User: The target is a Holliday junction resolvase from the TACK group: MKELLDVGKNEGKNLDKTDKQALRRWRRRGFYSEKVLVKLLENKGYYAVRVPVSNPSRNPLPDVIARRNMHVYAFEVKNARYYAYFPKDQIVKLFEFLERFFPVSREFKHAVLAAHLGKKWIFKEISWKKWEKDELPEHERIVKREEGNFQP

The starting minibinder is: SEEEKFEAIIDVYLDLIKIVKSIESLFLLLSVFKQLLENMESATEERFEQVREAVNNPEKLKEILRELKSQ

Backbone model:
């Protein structure tokens, strides 16, 4: 398992010591996947960073942001064994973030779901057209047998 | 070029996101970089250094943001 949140993170729960250790180990596993993603992206020529205050599930910020050439990418990351679920609100937050803070044409900014499933990575870019037409599903599910539609 | 300016702005931005310590500073930083992307002439070396010095100082980031919006 794992642990340590960045400075300024909310430690909010009244947990006994054993529960706190388990929570820290769990957080380190999620944090590890984000660091692995950053390294993977850097090896592919991106400049990528983990957003240090993105831990709560309803945080309006992406987990990872990256640039390659004129293109900016906002990633939501999930670690699981067999499949990952991305609720609609986590997809919406990527589009809202990109639209609010990157005043560039939509062709240059990308919302990507990143599923770390065991030892495999699967990426799914969600189209701006789905956002524009209010056609986002109630969730996106990524399963291990998929290839995804985005290759970093 | 304009392309090189964009890339420089984003890279400074990502450098600073990496070390930001609070949600408040992060949103102020995001707002500052939105303004710099909207007016890339304001994205000078002096401005980048000013923002770097203020990265975890919300009051200074608010001041910088105010200056950028008055342009």
């Amino acid at each position: 398992m794992k642990e340590l949140l960045d400075v300024g993170k909310n430690e909010g729960k009244n947990l006994d010591k054993t529960d706190k250790q388990a929570l820290r180990r769990w957080r380190r596993r999620g944090f590890y996947s984000e660091k692995v993603l950053v390294k993977l992206l850097e090896n592919k020529g991106y400049y990528a960073v983990r957003v240090p205050v993105s831990n709560p599930s309803r945080n309006p910020l992406p987990d990872v942001i990256a640039r390659r050439n004129m293109h900016v990418y906002a990633f939501e990351v999930k670690n699981a064994r067999y499949y990952a679920y991305f609720p609609k609100d986590q997809i919406v937050k990527l589009f809202e973030f990109l639209e609010r803070f990157f005043p560039v044409s939509r062709e240059f900014k990308h919302a990507v779901l990143a599923a770390h499933l065991g030892k495999k990575w699967i990426f799914k870019e969600i189209s701006w057209k789905k956002w524009e037409k209010d056609e986002l599903p109630e969730h996106e599910r990524i399963v291990k047998r998929e290839e995804g539609n985005f290759q970093p | 070029s304009e392309e090189e300016k964009f890339e420089a702005i984003i890279d400074v931005y990502l450098d600073l996101i990496k070390i930001v310590k609070s949600i408040e500073s992060l949103f102020l930083l995001l707002s500052v970089f939105k303004q710099l992307l909207e007016n890339m002439e304001s994205a000078t070396e002096e401005r980048f250094e000013q923002v770097r010095e203020a990265v975890n100082n919300p009051e200074k980031l608010k001041e910088i943001l105010r200056e950028l919006k008055s342009q």

Advisor: All structures and outcomes here are predictions, so real binding may differ.

User: What does the first round, F6Y/E38K on the binder, do?

Advisor: Computed binding goes up, and this becomes the template. Y6 keeps target M70 and V104, leaves V72, and hydrogen-bonds to the M70 backbone, plausibly through its added hydroxyl. K38 meets target P103 as E38 did, while binder K34 gains a hydrogen bond to the target's R100 backbone. Either mutation could be responsible.

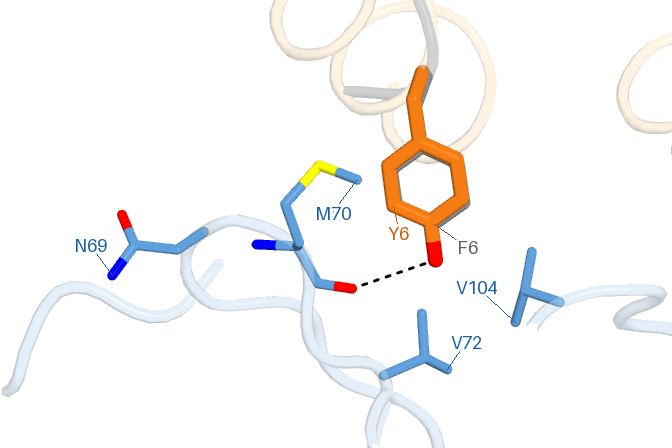
F6Y near N69, M70, V72 and V104, with the old side chain gray, the new one orange and target residues blue. Each close-up shows one of several predicted models, with close polar atoms joined by dashes; the text goes by what most predictions agree on, which may be fewer bonds.

User: What about E3F/E7K/I10Q?

Advisor: It ranks far worse, with no reliable placement on the target. In the template, E3 touches target M70, E7 forms a salt bridge with R67, and I10 rests against R67, V72 and F102. Lysine may repel the arginine, and polar glutamine may suit that greasy patch poorly.

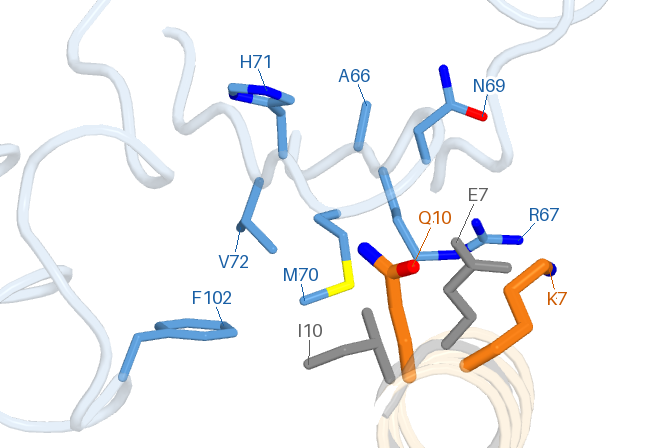
I10Q and E7K laid onto the template's pose, near target R67, N69, V72 and F102.

User: And L30F/E49Q?

Advisor: The pair is predicted to be advantageous and is carried forward. F30 retains target F97 and F101 and also reaches L61, suggesting that the larger ring fills this hydrophobic patch better. Binder position 49 makes no lasting target contact, though its contribution cannot be separated out.

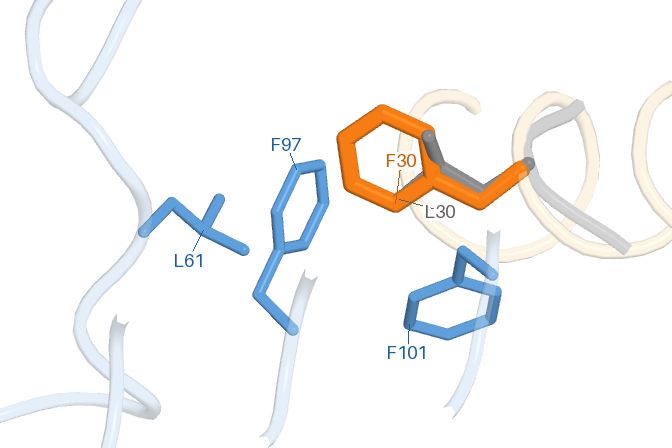
L30F with target L61, F97 and F101.

User: How does L14V/V20K fare?

Advisor: It is expected to be a much weaker binder, and its pose is uncertain. Binder L14 lies against target Y47, V49, I65 and A66, a surface that shorter valine may fail to span. V20, in a binder loop, only grazes target P52, so lysine's role is unclear.

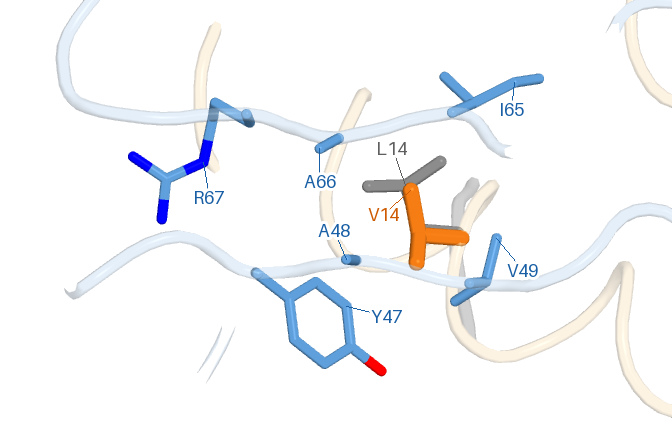
L14V laid onto the template's pose, near target Y47, V49, I65 and A66.

User: What happens with F27W/L37E?

Advisor: Computed binding goes down sharply. W27 keeps target L61 and F101 and trades N59 for P60, while E37 brings a charge against nonpolar target P103. Binder Y6 also loses its hydrogen bond, so the added bulk or charge may unsettle the wider interface.

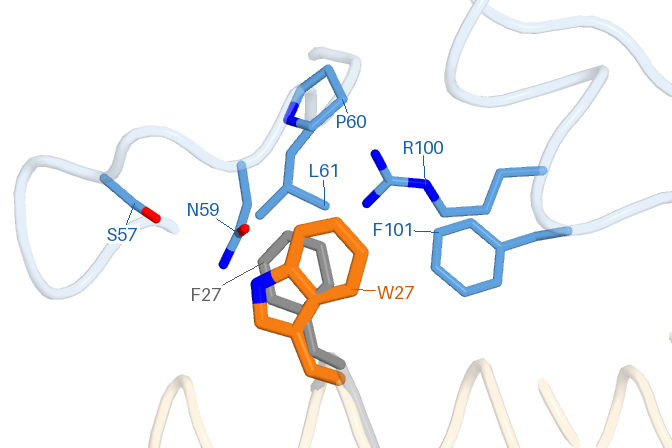
F27W with target N59, P60, L61 and F101.

User: And E7I/D15S?

Advisor: This is predicted to be very damaging. I7 still touches target R67 and N69 but cannot form the salt bridge. S15 hydrogen-bonds to target Y47 without aspartate's packing, and binder K34 lets go of target R100. These losses may add up.

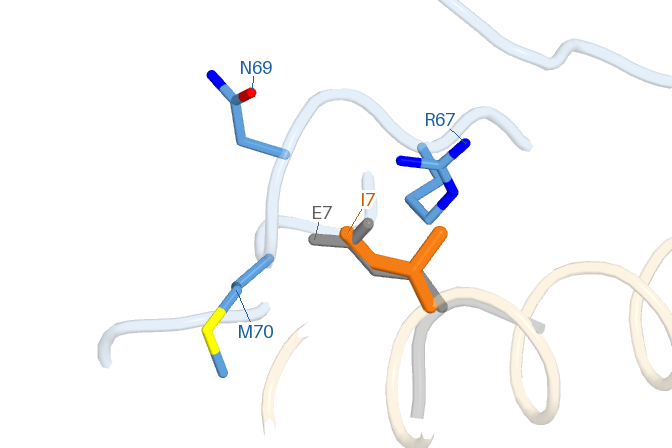
E7I beside target R67, N69 and M70.

User: What does I10V/K34Y/K62R do?

Advisor: It is predicted to bind far worse, and in a different pose. Y34 sits on target Y47 and V49, whereas lysine met R100 and P103, and V10 moves to target N59 and F101. Binder position 62 stays off the interface. Losing lysine's hydrogen bond may encourage the rearrangement.

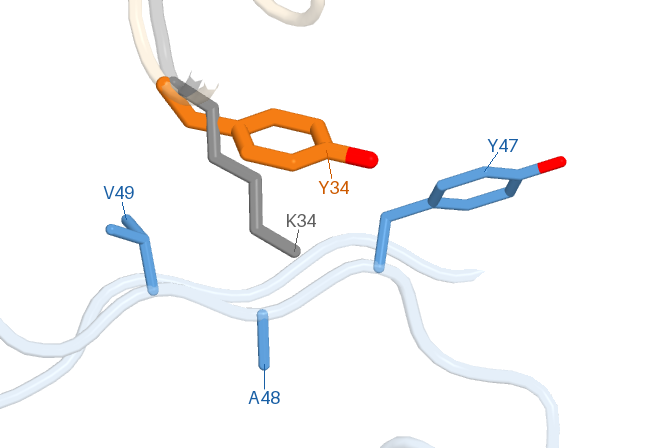
K34Y near target Y47, A48 and V49, with the old binder laid onto the new pose.

User: And I10V/I19G/L65V?

Advisor: These are predicted to be tolerated, without a gain, so the template stays. V10 keeps target R67 but loses V72 and F102, and binder D15 stops packing against target Y47. Binder positions 19 and 65 make no steady contact. Valine alone therefore seems unlikely to explain the previous round.

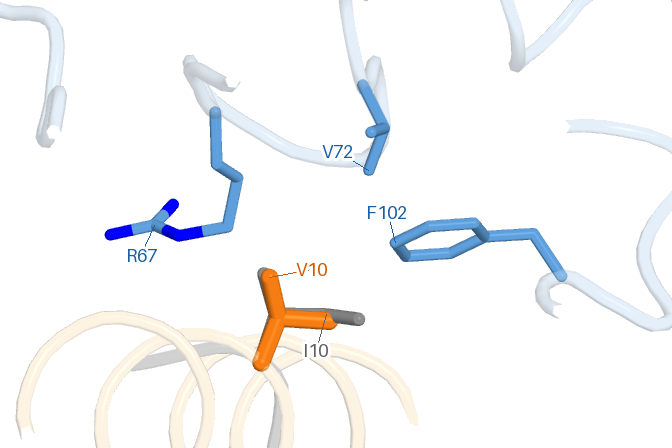
I10V with target R67, V72 and F102.

User: What about E7M/I10V?

Advisor: Computed binding is about level, and the template is kept. M7 gives up the salt bridge but still lies along target R67 and N69, while V10 touches R67 and V72. The bridge thus looks dispensable here, and flexible methionine may fit better than branched isoleucine.

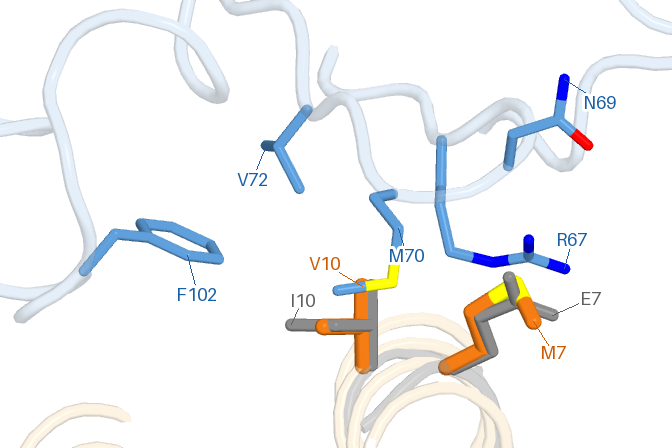
E7M and I10V near target R67, N69, V72 and F102.

User: How does Y6E/F27L do?

Advisor: It ranks far worse, and no dependable pose emerges. Two aromatic rings disappear: Y6 from target M70 and V104, and F27 from target N59, L61 and F101. Charged glutamate and smaller leucine probably cover these largely nonpolar surfaces less well.

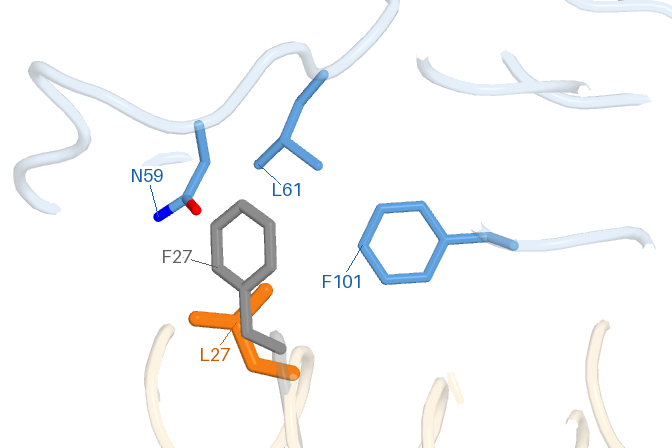
F27L with target N59, L61 and F101.

User: And K18D/S31R?

Advisor: It ranks about the same and is not adopted. D18 touches target V49 as lysine did, R31 only brushes target F101 as serine did, and binder I23 picks up target N55. Neither mutated position appears to need a particular charge.

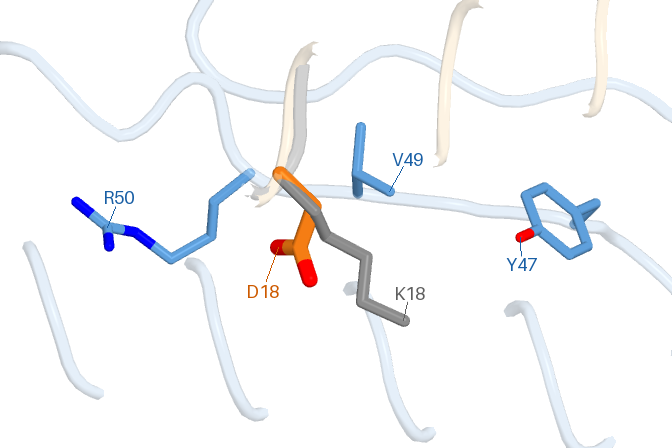
K18D near target Y47, V49 and R50.

User: What comes of D11G/L26I?

Advisor: A much weaker binder is expected. Glycine removes D11's salt bridge to target R67 and most of its contact with Y47, and binder E7 loses R67 too. I26 keeps target L61. The lost charge pairing, along with glycine's tendency to loosen helices, is the likelier cause.

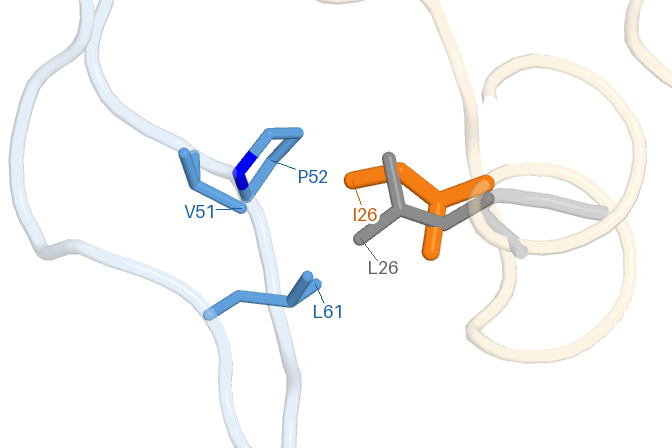
L26I with target V51, P52 and L61.

User: And D15Y/K18V?

Advisor: Computed binding goes far down, leaving the pose unresolved. In the template, D15 hydrogen-bonds to target Y47 and K18 leans on V49. Bulky tyrosine may crowd this spot, and valine is less suited to a helix.

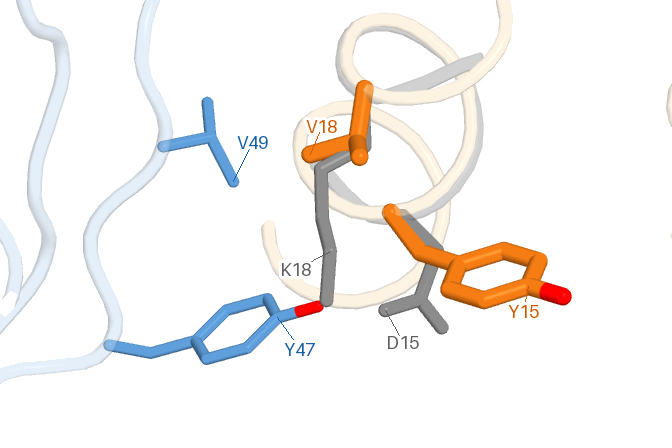
K18V and D15Y laid onto the template's pose, beside target Y47 and V49.

User: What about Y6W/L37Y?

Advisor: The pair is predicted to be strongly damaging. W6 retains target M70 and V104 but loses the backbone hydrogen bond. Y37 adds target F102 to P103, yet binder E7, I10 and K38 lose target N69, V72 and P103, respectively. The larger rings may push their neighbors away.

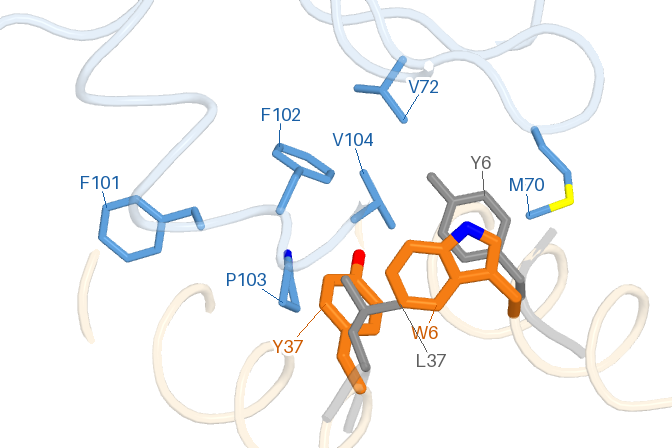
Y6W and L37Y near target M70, F102, P103 and V104.

User: How does Y6L/E7D/L14I fare?

Advisor: It is predicted to bind much worse and cannot be placed with confidence. Leucine lacks Y6's hydroxyl for target M70, aspartate has less reach toward target R67, and isoleucine changes the shape facing target Y47, V49 and I65. Any of these could matter.

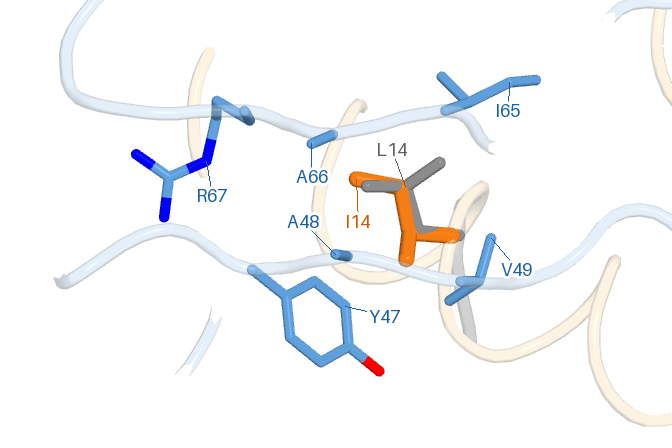
L14I laid onto the template's pose, near target Y47, V49 and I65.

User: And I10V/Y13M/F48L?

Advisor: This is expected to be a stronger binder and becomes the template. V10 keeps only target R67, M13 takes over tyrosine's contact with target F102, and binder position 48 stays off the interface. Binder F30 now also reaches target I65, perhaps through subtle repacking, but the contacts do not clearly explain the gain.

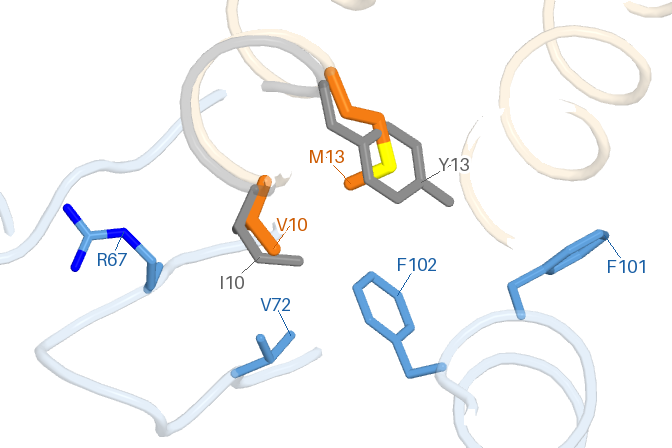
I10V and Y13M with target R67, V72, F101 and F102.

User: Which design is best overall, and what does this target want?

Advisor: The best carries F6Y/I10V/Y13M/L30F/E38K/F48L/E49Q and ranks far better than the start, with a confidently predicted interface: SEEEKYEAIVDVMLDLIKIVKSIESLFLLFSVFKQLLKNMESATEERLQQVREAVNNPEKLKEILRELKSQ

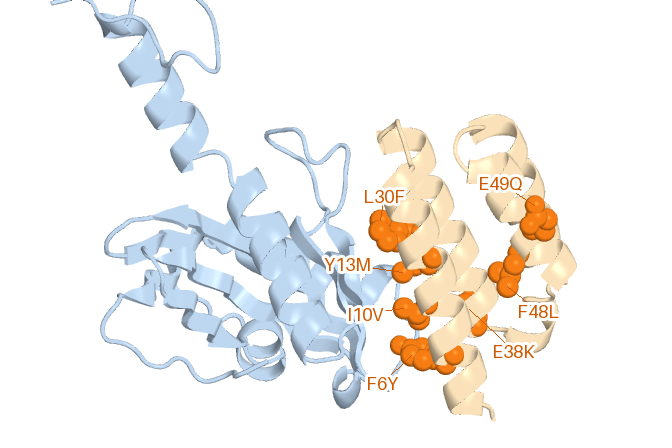
The final complex, with the target pale blue, the binder pale orange and side chains that differ from the start as orange spheres.

The predictions favor two binder helices presenting a hydrophobic face with polar edges, although grouped mutations make each preference an inference. On the first helix, they favor tyrosine at 6 against target M70 and V104, and leucine at 14 against target Y47, V49 and I65. Aspartates at 11 and 15 suit target R67 and Y47. Position 7 accepts glutamate or methionine, 10 isoleucine or valine, and 13 tyrosine or methionine.

On the second helix, they favor phenylalanines at 27 and 30 over the patch around target L61 and F101, lysine at 34 for the target's R100 backbone, and leucine at 37 against target P103.

They disfavor combinations that strip acidic partners from target R67 at position 11 or face it with lysine at 7, reshape binder L14, replace D15 or K34, put glutamate at 6 or 37, or bring larger rings to 6, 27 or 37.